User: A tyrosine on a beta strand marks this site on a bacterial LAGLIDADG homing endonuclease domain-containing protein. How do substitutions in a 78-residue minibinder affect its fit there?

Target: MLSNTEAAYLAGIIDGEGTITLTKMHKGEHRRPIISIASTDKDLLFYIQHLVGGYITSKKNYKPSIHKDSFVLTIKNKQDLFNILKEIAPYLIISHKKKRASLILERYNELTPRNGKYTPETQLLKQQFEDEFLSIK

Starting binder: NDEGLSEEERADRMLKRQYKEMKALLKELLENNVSGQSPEFLAQVLQNGSQTFADPDGEDSEEDAQMLARLAALAAAA

In silico complex, binder last:
């Protein structure tokens, strides 16, 4: 549970440095939501991880004498992601990120069978949702 | 956009890379029976692996789950 100041801070970081999107691992899979935050400041990502979870990976740095190492915090766990979106959505300012957060919170669960089995009708509705979501730029 | 990659394409590639790196790490650790690894490192690998392979929507890979289970068993025996 985030305080109001923590939620506002995280929303500001996501507005500036974060991505709210739907991803898939393999061709033919249905997409699932993630939040990612990229930064060269690992202390920032550790603080966010302490608040909300997720996992931190490094990006490969081919020119370490010129470029700083960079890192990505990824939030993929559905419970954590939904809790974050509920708390930060009122504080998001960038309209497309706010719209994406709302679509996930309002529509993702009703379009995602718990047993992973889609009827042809549900599969069509899921694809339409994914297309609508990804068109928000 | 420099390379024509959408935000979605970049996110998909990032997840694929994270997945491949985690699988390679698990395979290496399992091949060496977790020899020489600290309990703290193994615990972190198990936590990161469970998050990397998580699929709460019911599309879990049996292979990935078995790899994690084998690592957990080896870590507990060490």
């Amino acid at each position: 549970m985030l305080s109001n100041t923590e939620a506002a801070y995280l929303a500001g970081i996501i507005d500036g440095e974060g991505t709210i999107t739907l991803t898939k691992m393999h061709k033919g899979e249905h997409r699932r939501p993630i939040i990612s935050i990229a930064s060269t400041d690992k202390d920032l990502l550790f603080y966010i991880q302490h608040l909300v979870g997720g996992y931190i990976t490094s990006k490969k740095n081919y020119k370490p004498s010129i470029h700083k190492d960079s890192f990505v915090l990824t939030i993929k766990n559905k419970q954590d992601l939904f809790n974050i979106l509920k708390e930060i959505a009122p504080y998001l300012i960038i309209s497309h990120k706010k719209k994406r957060a709302s679509l996930i919170l309002e529509r993702y669960n009703e379009l995602t069978p718990r047993n992973g089995k889609y009827t042809p009708e549900t599969q069509l509705l899921k694809q339409q949702f994914e297309d609508e979501f990804l068109s928000i730029k | 956009n420099d390379e024509g990659l959408s935000e979605e394409e970049r996110a998909d590639r990032m997840l694929k890379r994270q997945y491949k790196e985690m699988k390679a790490l698990l395979k290496e650790l399992l091949e060496n029976n977790v020899s020489g690894q600290s309990p703290e490192f193994l615990a972190q690998v198990l936590q990161n692996g469970s998050q990397t392979f998580a699929d709460p929507d019911g599309e879990d890979s049996e292979e990935d789950a078995q790899m994690l289970a084998r690592l957990a068993a080896l870590a507990a025996a060490a």

Advisor: Every structure and outcome here is a computed prediction, untested by experiment. Each mutant is compared with the incumbent, the best design so far.

User: Should glutamate 8 to leucine go into the affinity-maturation round?

Advisor: No; it seems to undermine predicted binding. Glu8, in the binder's first helix, rests against target Leu134 and forms a salt bridge with target Lys137. Leucine cannot pair with that charge, a plausible cause, though the mutant has no reliable pose to inspect.

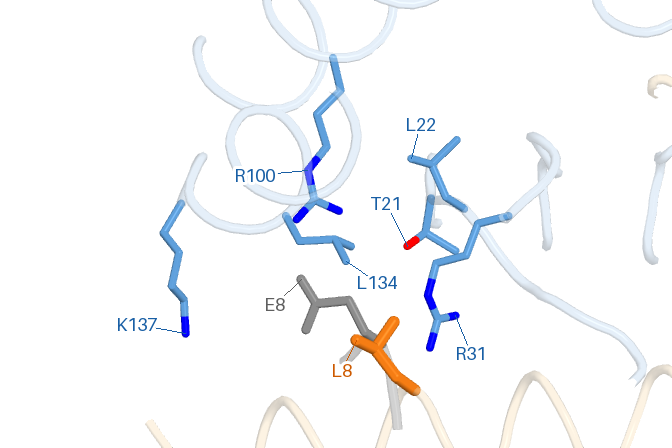
Glutamate 8 to leucine, old side chain gray and new orange, with target residues including Leu134 and Lys137 in blue. The close-ups each come from a single predicted structure, whose polar contacts are dashed; some don't hold up in repeat predictions, and the text doesn't count them.

User: True or false: alanine 11 to proline, with arginine 17 to methionine, strengthens binding.

Advisor: False; predicted binding gets weaker. In the first helix, Ala11 grazes target Thr21, Thr23 and Ile34, and Arg17 grazes target Ser58 and Lys59. Proline may distort the helix, but the mutant's placement is uncertain and neither substitution is tested alone.

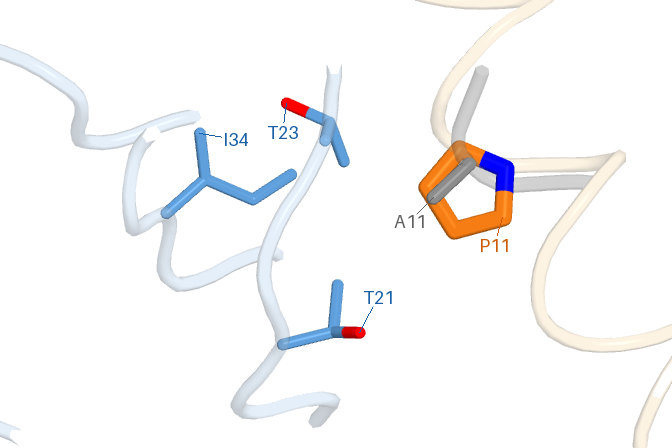
Alanine 11 to proline, beside target Thr21, Thr23 and Ile34.

User: Does glutamate 59 to asparagine sacrifice binding strength?

Advisor: No, modelled strength is preserved, and the incumbent stays. This loop residue loses its salt bridge to target Arg32, while binder Gln51 gains a hydrogen bond to the target's Tyr55 backbone. The bridge seems dispensable or compensated.

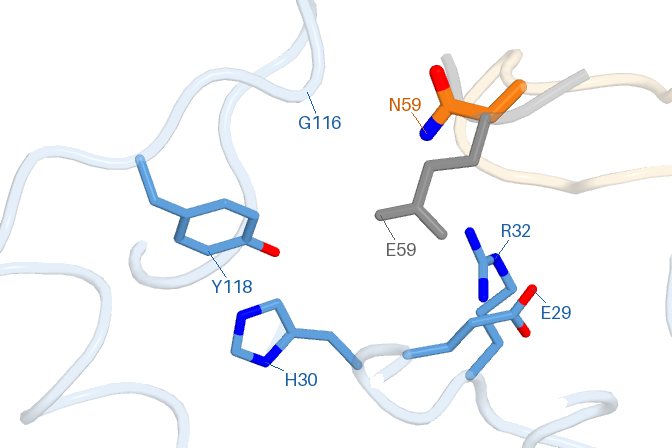
Glutamate 59 to asparagine, near target Arg32 and Gly116.

User: Should glutamine 18 to threonine go into the maturation round?

Advisor: No; it is predicted to undermine binding. From the first helix, Gln18 hydrogen-bonds to target Tyr55, Thr57 and Thr74. Threonine is probably too short to span these strand residues, although the mutant cannot be placed with confidence.

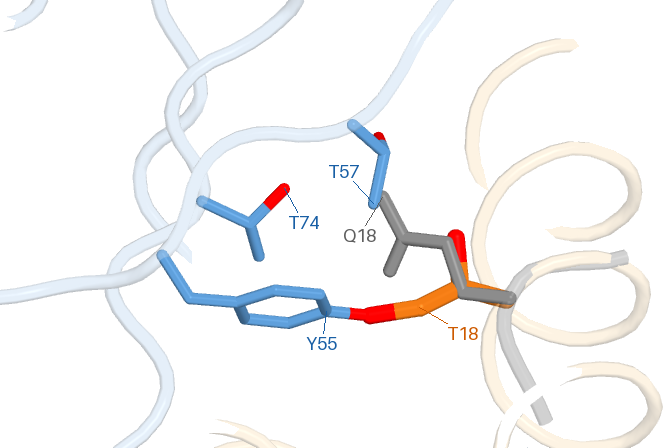
Glutamine 18 to threonine, with target Tyr55, Thr57 and Thr74.

User: True or false: methionine 14 to glycine strengthens binding.

Advisor: False; computed binding weakens. Binder Met14 lies against target Val72. No dependable pose emerges, but glycine would remove that hydrophobic contact and could loosen the first helix.

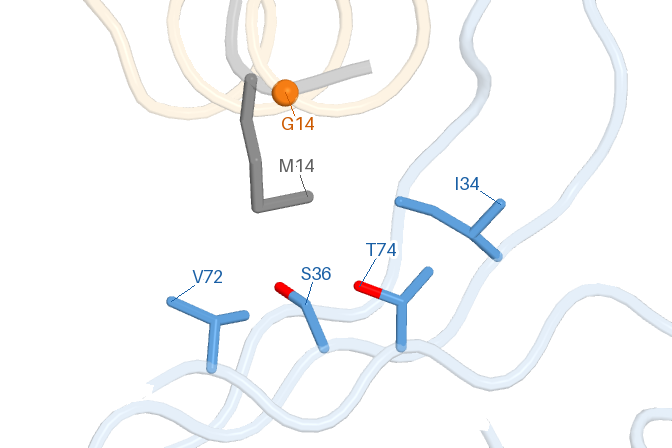
Methionine 14 to glycine, near target Ile34 and Val72.

User: Does glutamine 47 to histidine sacrifice binding strength?

Advisor: No, predicted strength improves greatly, making this mutant the incumbent. Gln47, in the second helix, has no stable partner, whereas histidine hydrogen-bonds to the backbone of target Gly54. Binder Asn48 also gains a bond to the target's Ile56 backbone. Together they may fasten the helix to the backbone flanking target Tyr55.

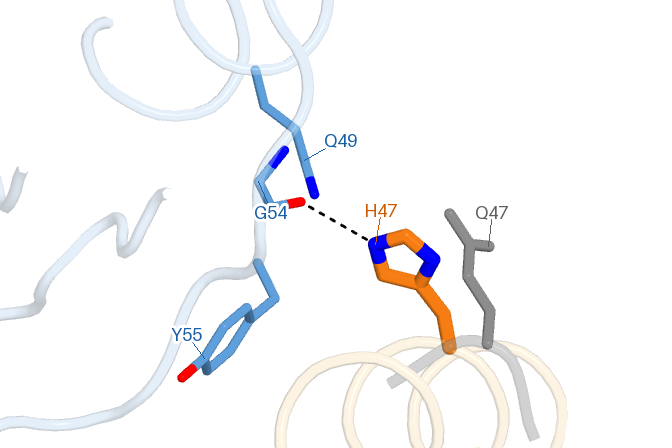
Glutamine 47 to histidine, beside target Gln49, Gly54 and Tyr55.

User: Should glutamine 18 to tyrosine, with aspartate 55 to histidine, go into the round?

Advisor: No; the pair seems to undermine modelled binding. Tyr18 keeps target Thr57 and reaches the Ser58 backbone, but loses Tyr55 and Thr74. In the binder's loop, His55 trades a salt bridge with target Arg32 for a hydrogen bond and packing. Binder Ala54 loses its backbone bond to target Lys76. New contacts with target His26 and Ile34 apparently fall short of compensating, and neither substitution can be blamed alone.

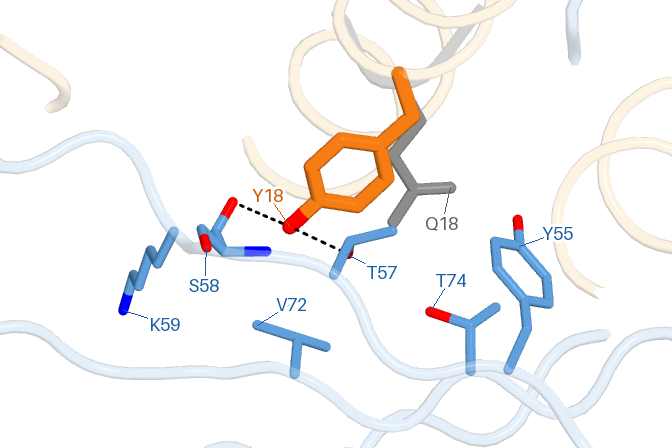
Glutamine 18 to tyrosine, with target Tyr55, Thr57, Ser58 and Thr74.

User: True or false: aspartate 12 to glutamine strengthens binding.

Advisor: False; predicted binding is essentially unchanged, so Asp12 stays. This first-helix aspartate bonds to the target's Lys24 backbone and pairs with its Arg31. Glutamine drops the salt bridge but keeps the backbone bond and adds hydrogen bonds with target Thr23 and Met25. Binder Glu8 meanwhile exchanges target Lys137 for Thr23. The trades appear to balance.

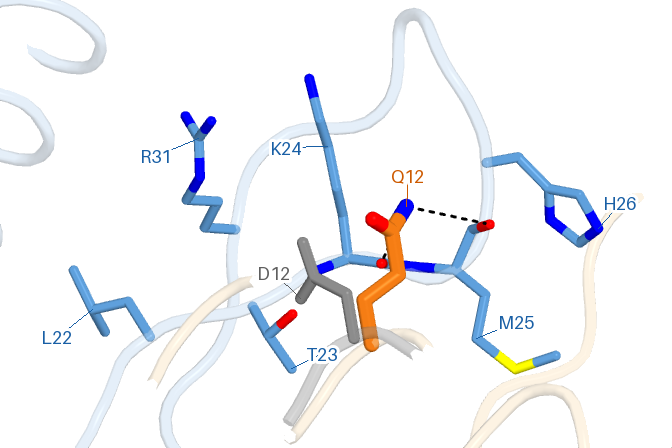
Aspartate 12 to glutamine, near target Thr23, Lys24, Met25 and Arg31.

User: Does glutamine 51 to histidine sacrifice binding strength?

Advisor: No, computed strength improves, and His51 joins the incumbent. In the second helix, Gln51 leans on target Tyr55. Histidine also covers target Gly54, and its backbone bonds to target Lys76. The flat ring may fit this surface more snugly.

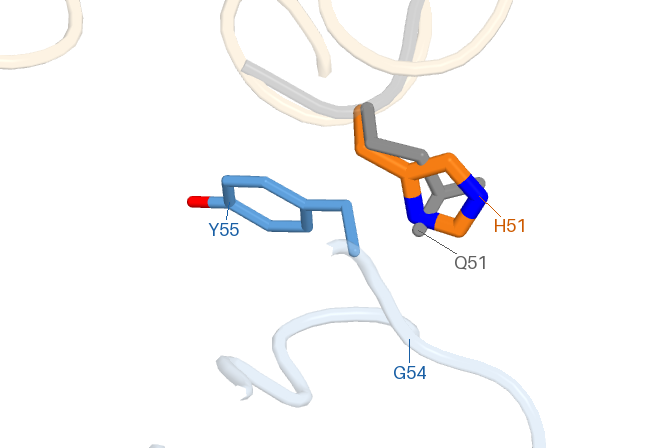
Glutamine 51 to histidine, beside target Gly54 and Tyr55.

User: Should aspartate 55 to histidine, with aspartate 57 to alanine, go into the round?

Advisor: Optional; predicted binding seems unaffected, and the incumbent stands. The binder's loop gives up salt bridges to target Arg32 and Lys78, plus contacts with Tyr108 and Thr112. Instead, His55 rests on target Arg32 and Lys76, and Ala57 on target His26. This packing may offset the lost charge pairs.

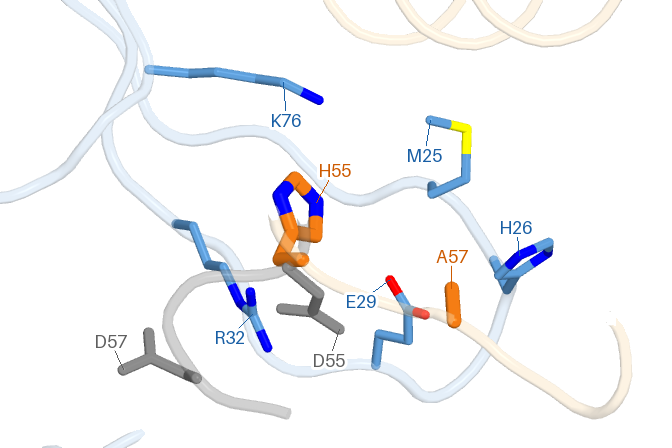
Aspartate 55 to histidine and aspartate 57 to alanine, with the old binder overlaid on the new pose, near target His26, Arg32 and Lys76.

User: True or false: alanine 11 to leucine strengthens binding.

Advisor: False; predicted binding gets much weaker. Binder Ala11 only brushes target Thr21, Thr23 and Ile34, but light contact need not mean spare room. Leucine probably pushes the helix off the sheet, though no trustworthy pose confirms this.

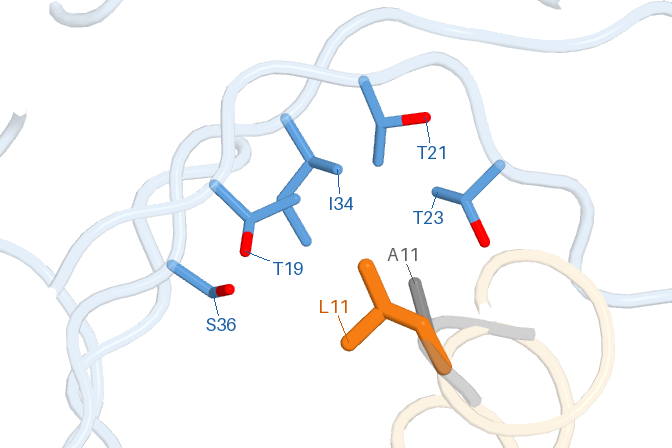
Alanine 11 to leucine, facing target Thr21, Thr23 and Ile34.

User: Does aspartate 12 to phenylalanine sacrifice binding strength?

Advisor: Yes, a great deal of modelled strength is sacrificed, and the pose becomes uncertain. Phenylalanine's side chain cannot replace the bonds to target Arg31 and the Lys24 backbone. Since glutamine is tolerated, bulk or lost hydrogen bonding is a likelier cause than lost charge.

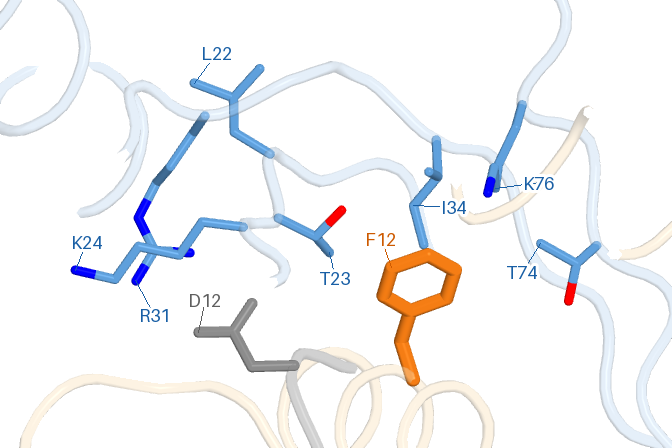
Aspartate 12 to phenylalanine, overlaid on the earlier design's pose, near target Lys24 and Arg31.

User: Should threonine 52 to isoleucine go into the round?

Advisor: Yes; it seems to boost predicted binding and enters the incumbent. This second-helix position keeps its backbone bond to target Lys76 and now also presses against target Tyr55. The larger nonpolar side chain plausibly suits that aromatic ring.

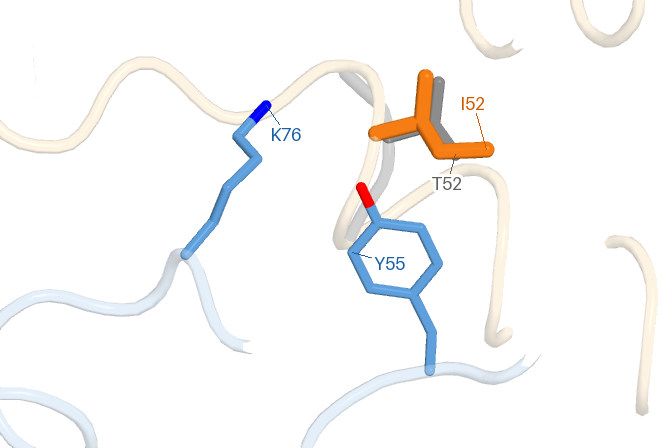
Threonine 52 to isoleucine, with target Tyr55 and Lys76.

User: True or false: aspartate 57 to threonine strengthens binding.

Advisor: False; computed binding is essentially unchanged, so Asp57 remains. The loop residue leaves target Lys78, Tyr108 and Thr112 and hydrogen-bonds to target His26 and Glu29. This loop seems to have alternative arrangements of similar value.

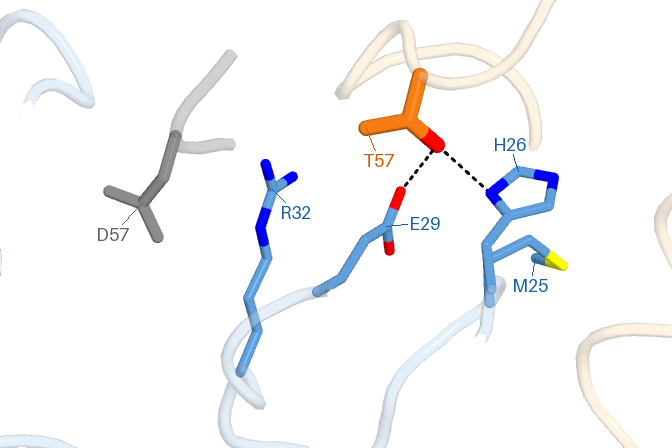
Aspartate 57 to threonine, with the old binder overlaid on the new pose, near target His26 and Glu29.

User: Does asparagine 33 to glycine, with aspartate 60 to methionine, sacrifice binding strength?

Advisor: No, predicted strength improves, and both are carried forward. Neither loop position holds a lasting target contact before or after. Elsewhere, binder His47 gains a hydrogen bond to target Gln49, and binder Pro56 bonds backbone to backbone with target Lys78. Binder Asp55 loses its bridge to target Arg32, and Asp57 its hold on target Tyr108. The effect is presumably indirect; the contacts do not explain it or show which substitution matters.

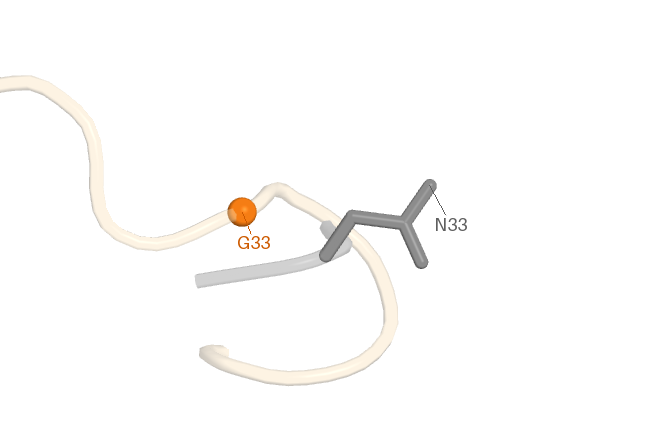
Asparagine 33 to glycine, with no target residue near enough to draw.

User: Should glutamate 8 to aspartate, with histidine 51 to glutamine, go into the round?

Advisor: Optional; modelled binding seems unaffected, and neither is adopted. Asp8 keeps target Leu134 and Lys137 and adds Thr21 and Arg100, while binder Glu7 loses its own bridge to that arginine. Gln51 keeps target Tyr55 and Lys76 but loses Gly54, and binder His47 releases target Gln49. Since histidine at 51 helps earlier, opposing effects may cancel here.

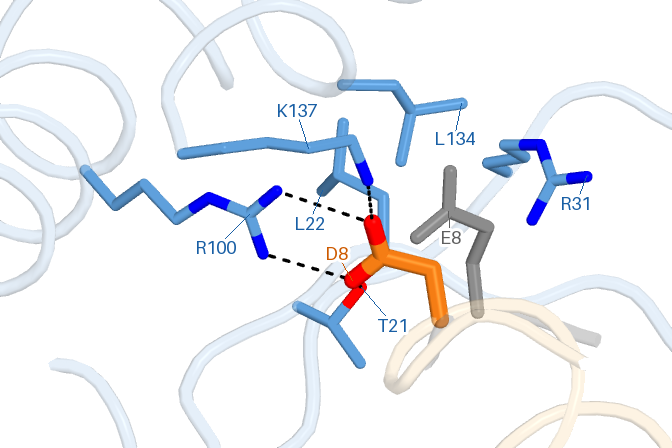
Glutamate 8 to aspartate, near target Thr21, Arg100, Leu134 and Lys137.

User: Which design ranks best overall?

Advisor: The incumbent carrying Gly33, His47, His51, Ile52 and Met60, which is predicted to bind far better than the start, with a confidently modelled interface.

Final binder: NDEGLSEEERADRMLKRQYKEMKALLKELLENGVSGQSPEFLAQVLHNGSHIFADPDGEMSEEDAQMLARLAALAAAA

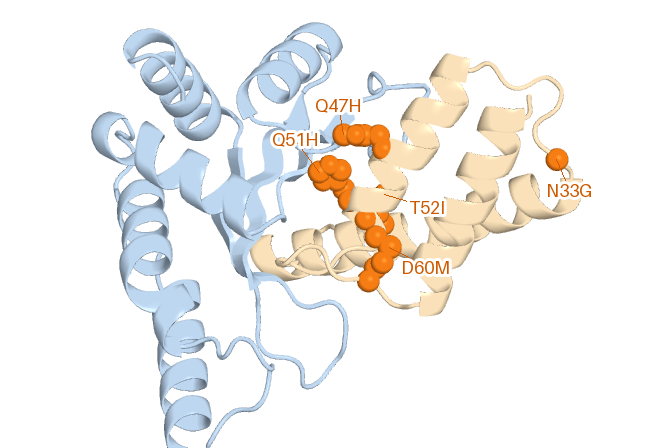
The final complex, target pale blue and binder pale orange, with side chains that differ from the start as orange spheres.

User: What does this target want from a binder?

Advisor: The predictions favor surrounding target Tyr55. On the binder's second helix, that means histidine at 47 and asparagine at 48 to bond with the neighboring backbone, and histidine at 51 and isoleucine at 52 for packing.

On the first helix, they favor an acidic residue at 8 facing target Lys137, a small alanine at 11, a polar hydrogen-bonding side chain at 12, methionine at 14 against target Val72, and glutamine at 18 reaching target Tyr55 and Thr57. The acidic loop residues at binder positions 55, 57 and 59 appear replaceable.

The predictions argue most strongly against bulky hydrophobic residues at binder positions 11 and 12, and also against leucine at 8, glycine at 14 and threonine at 18.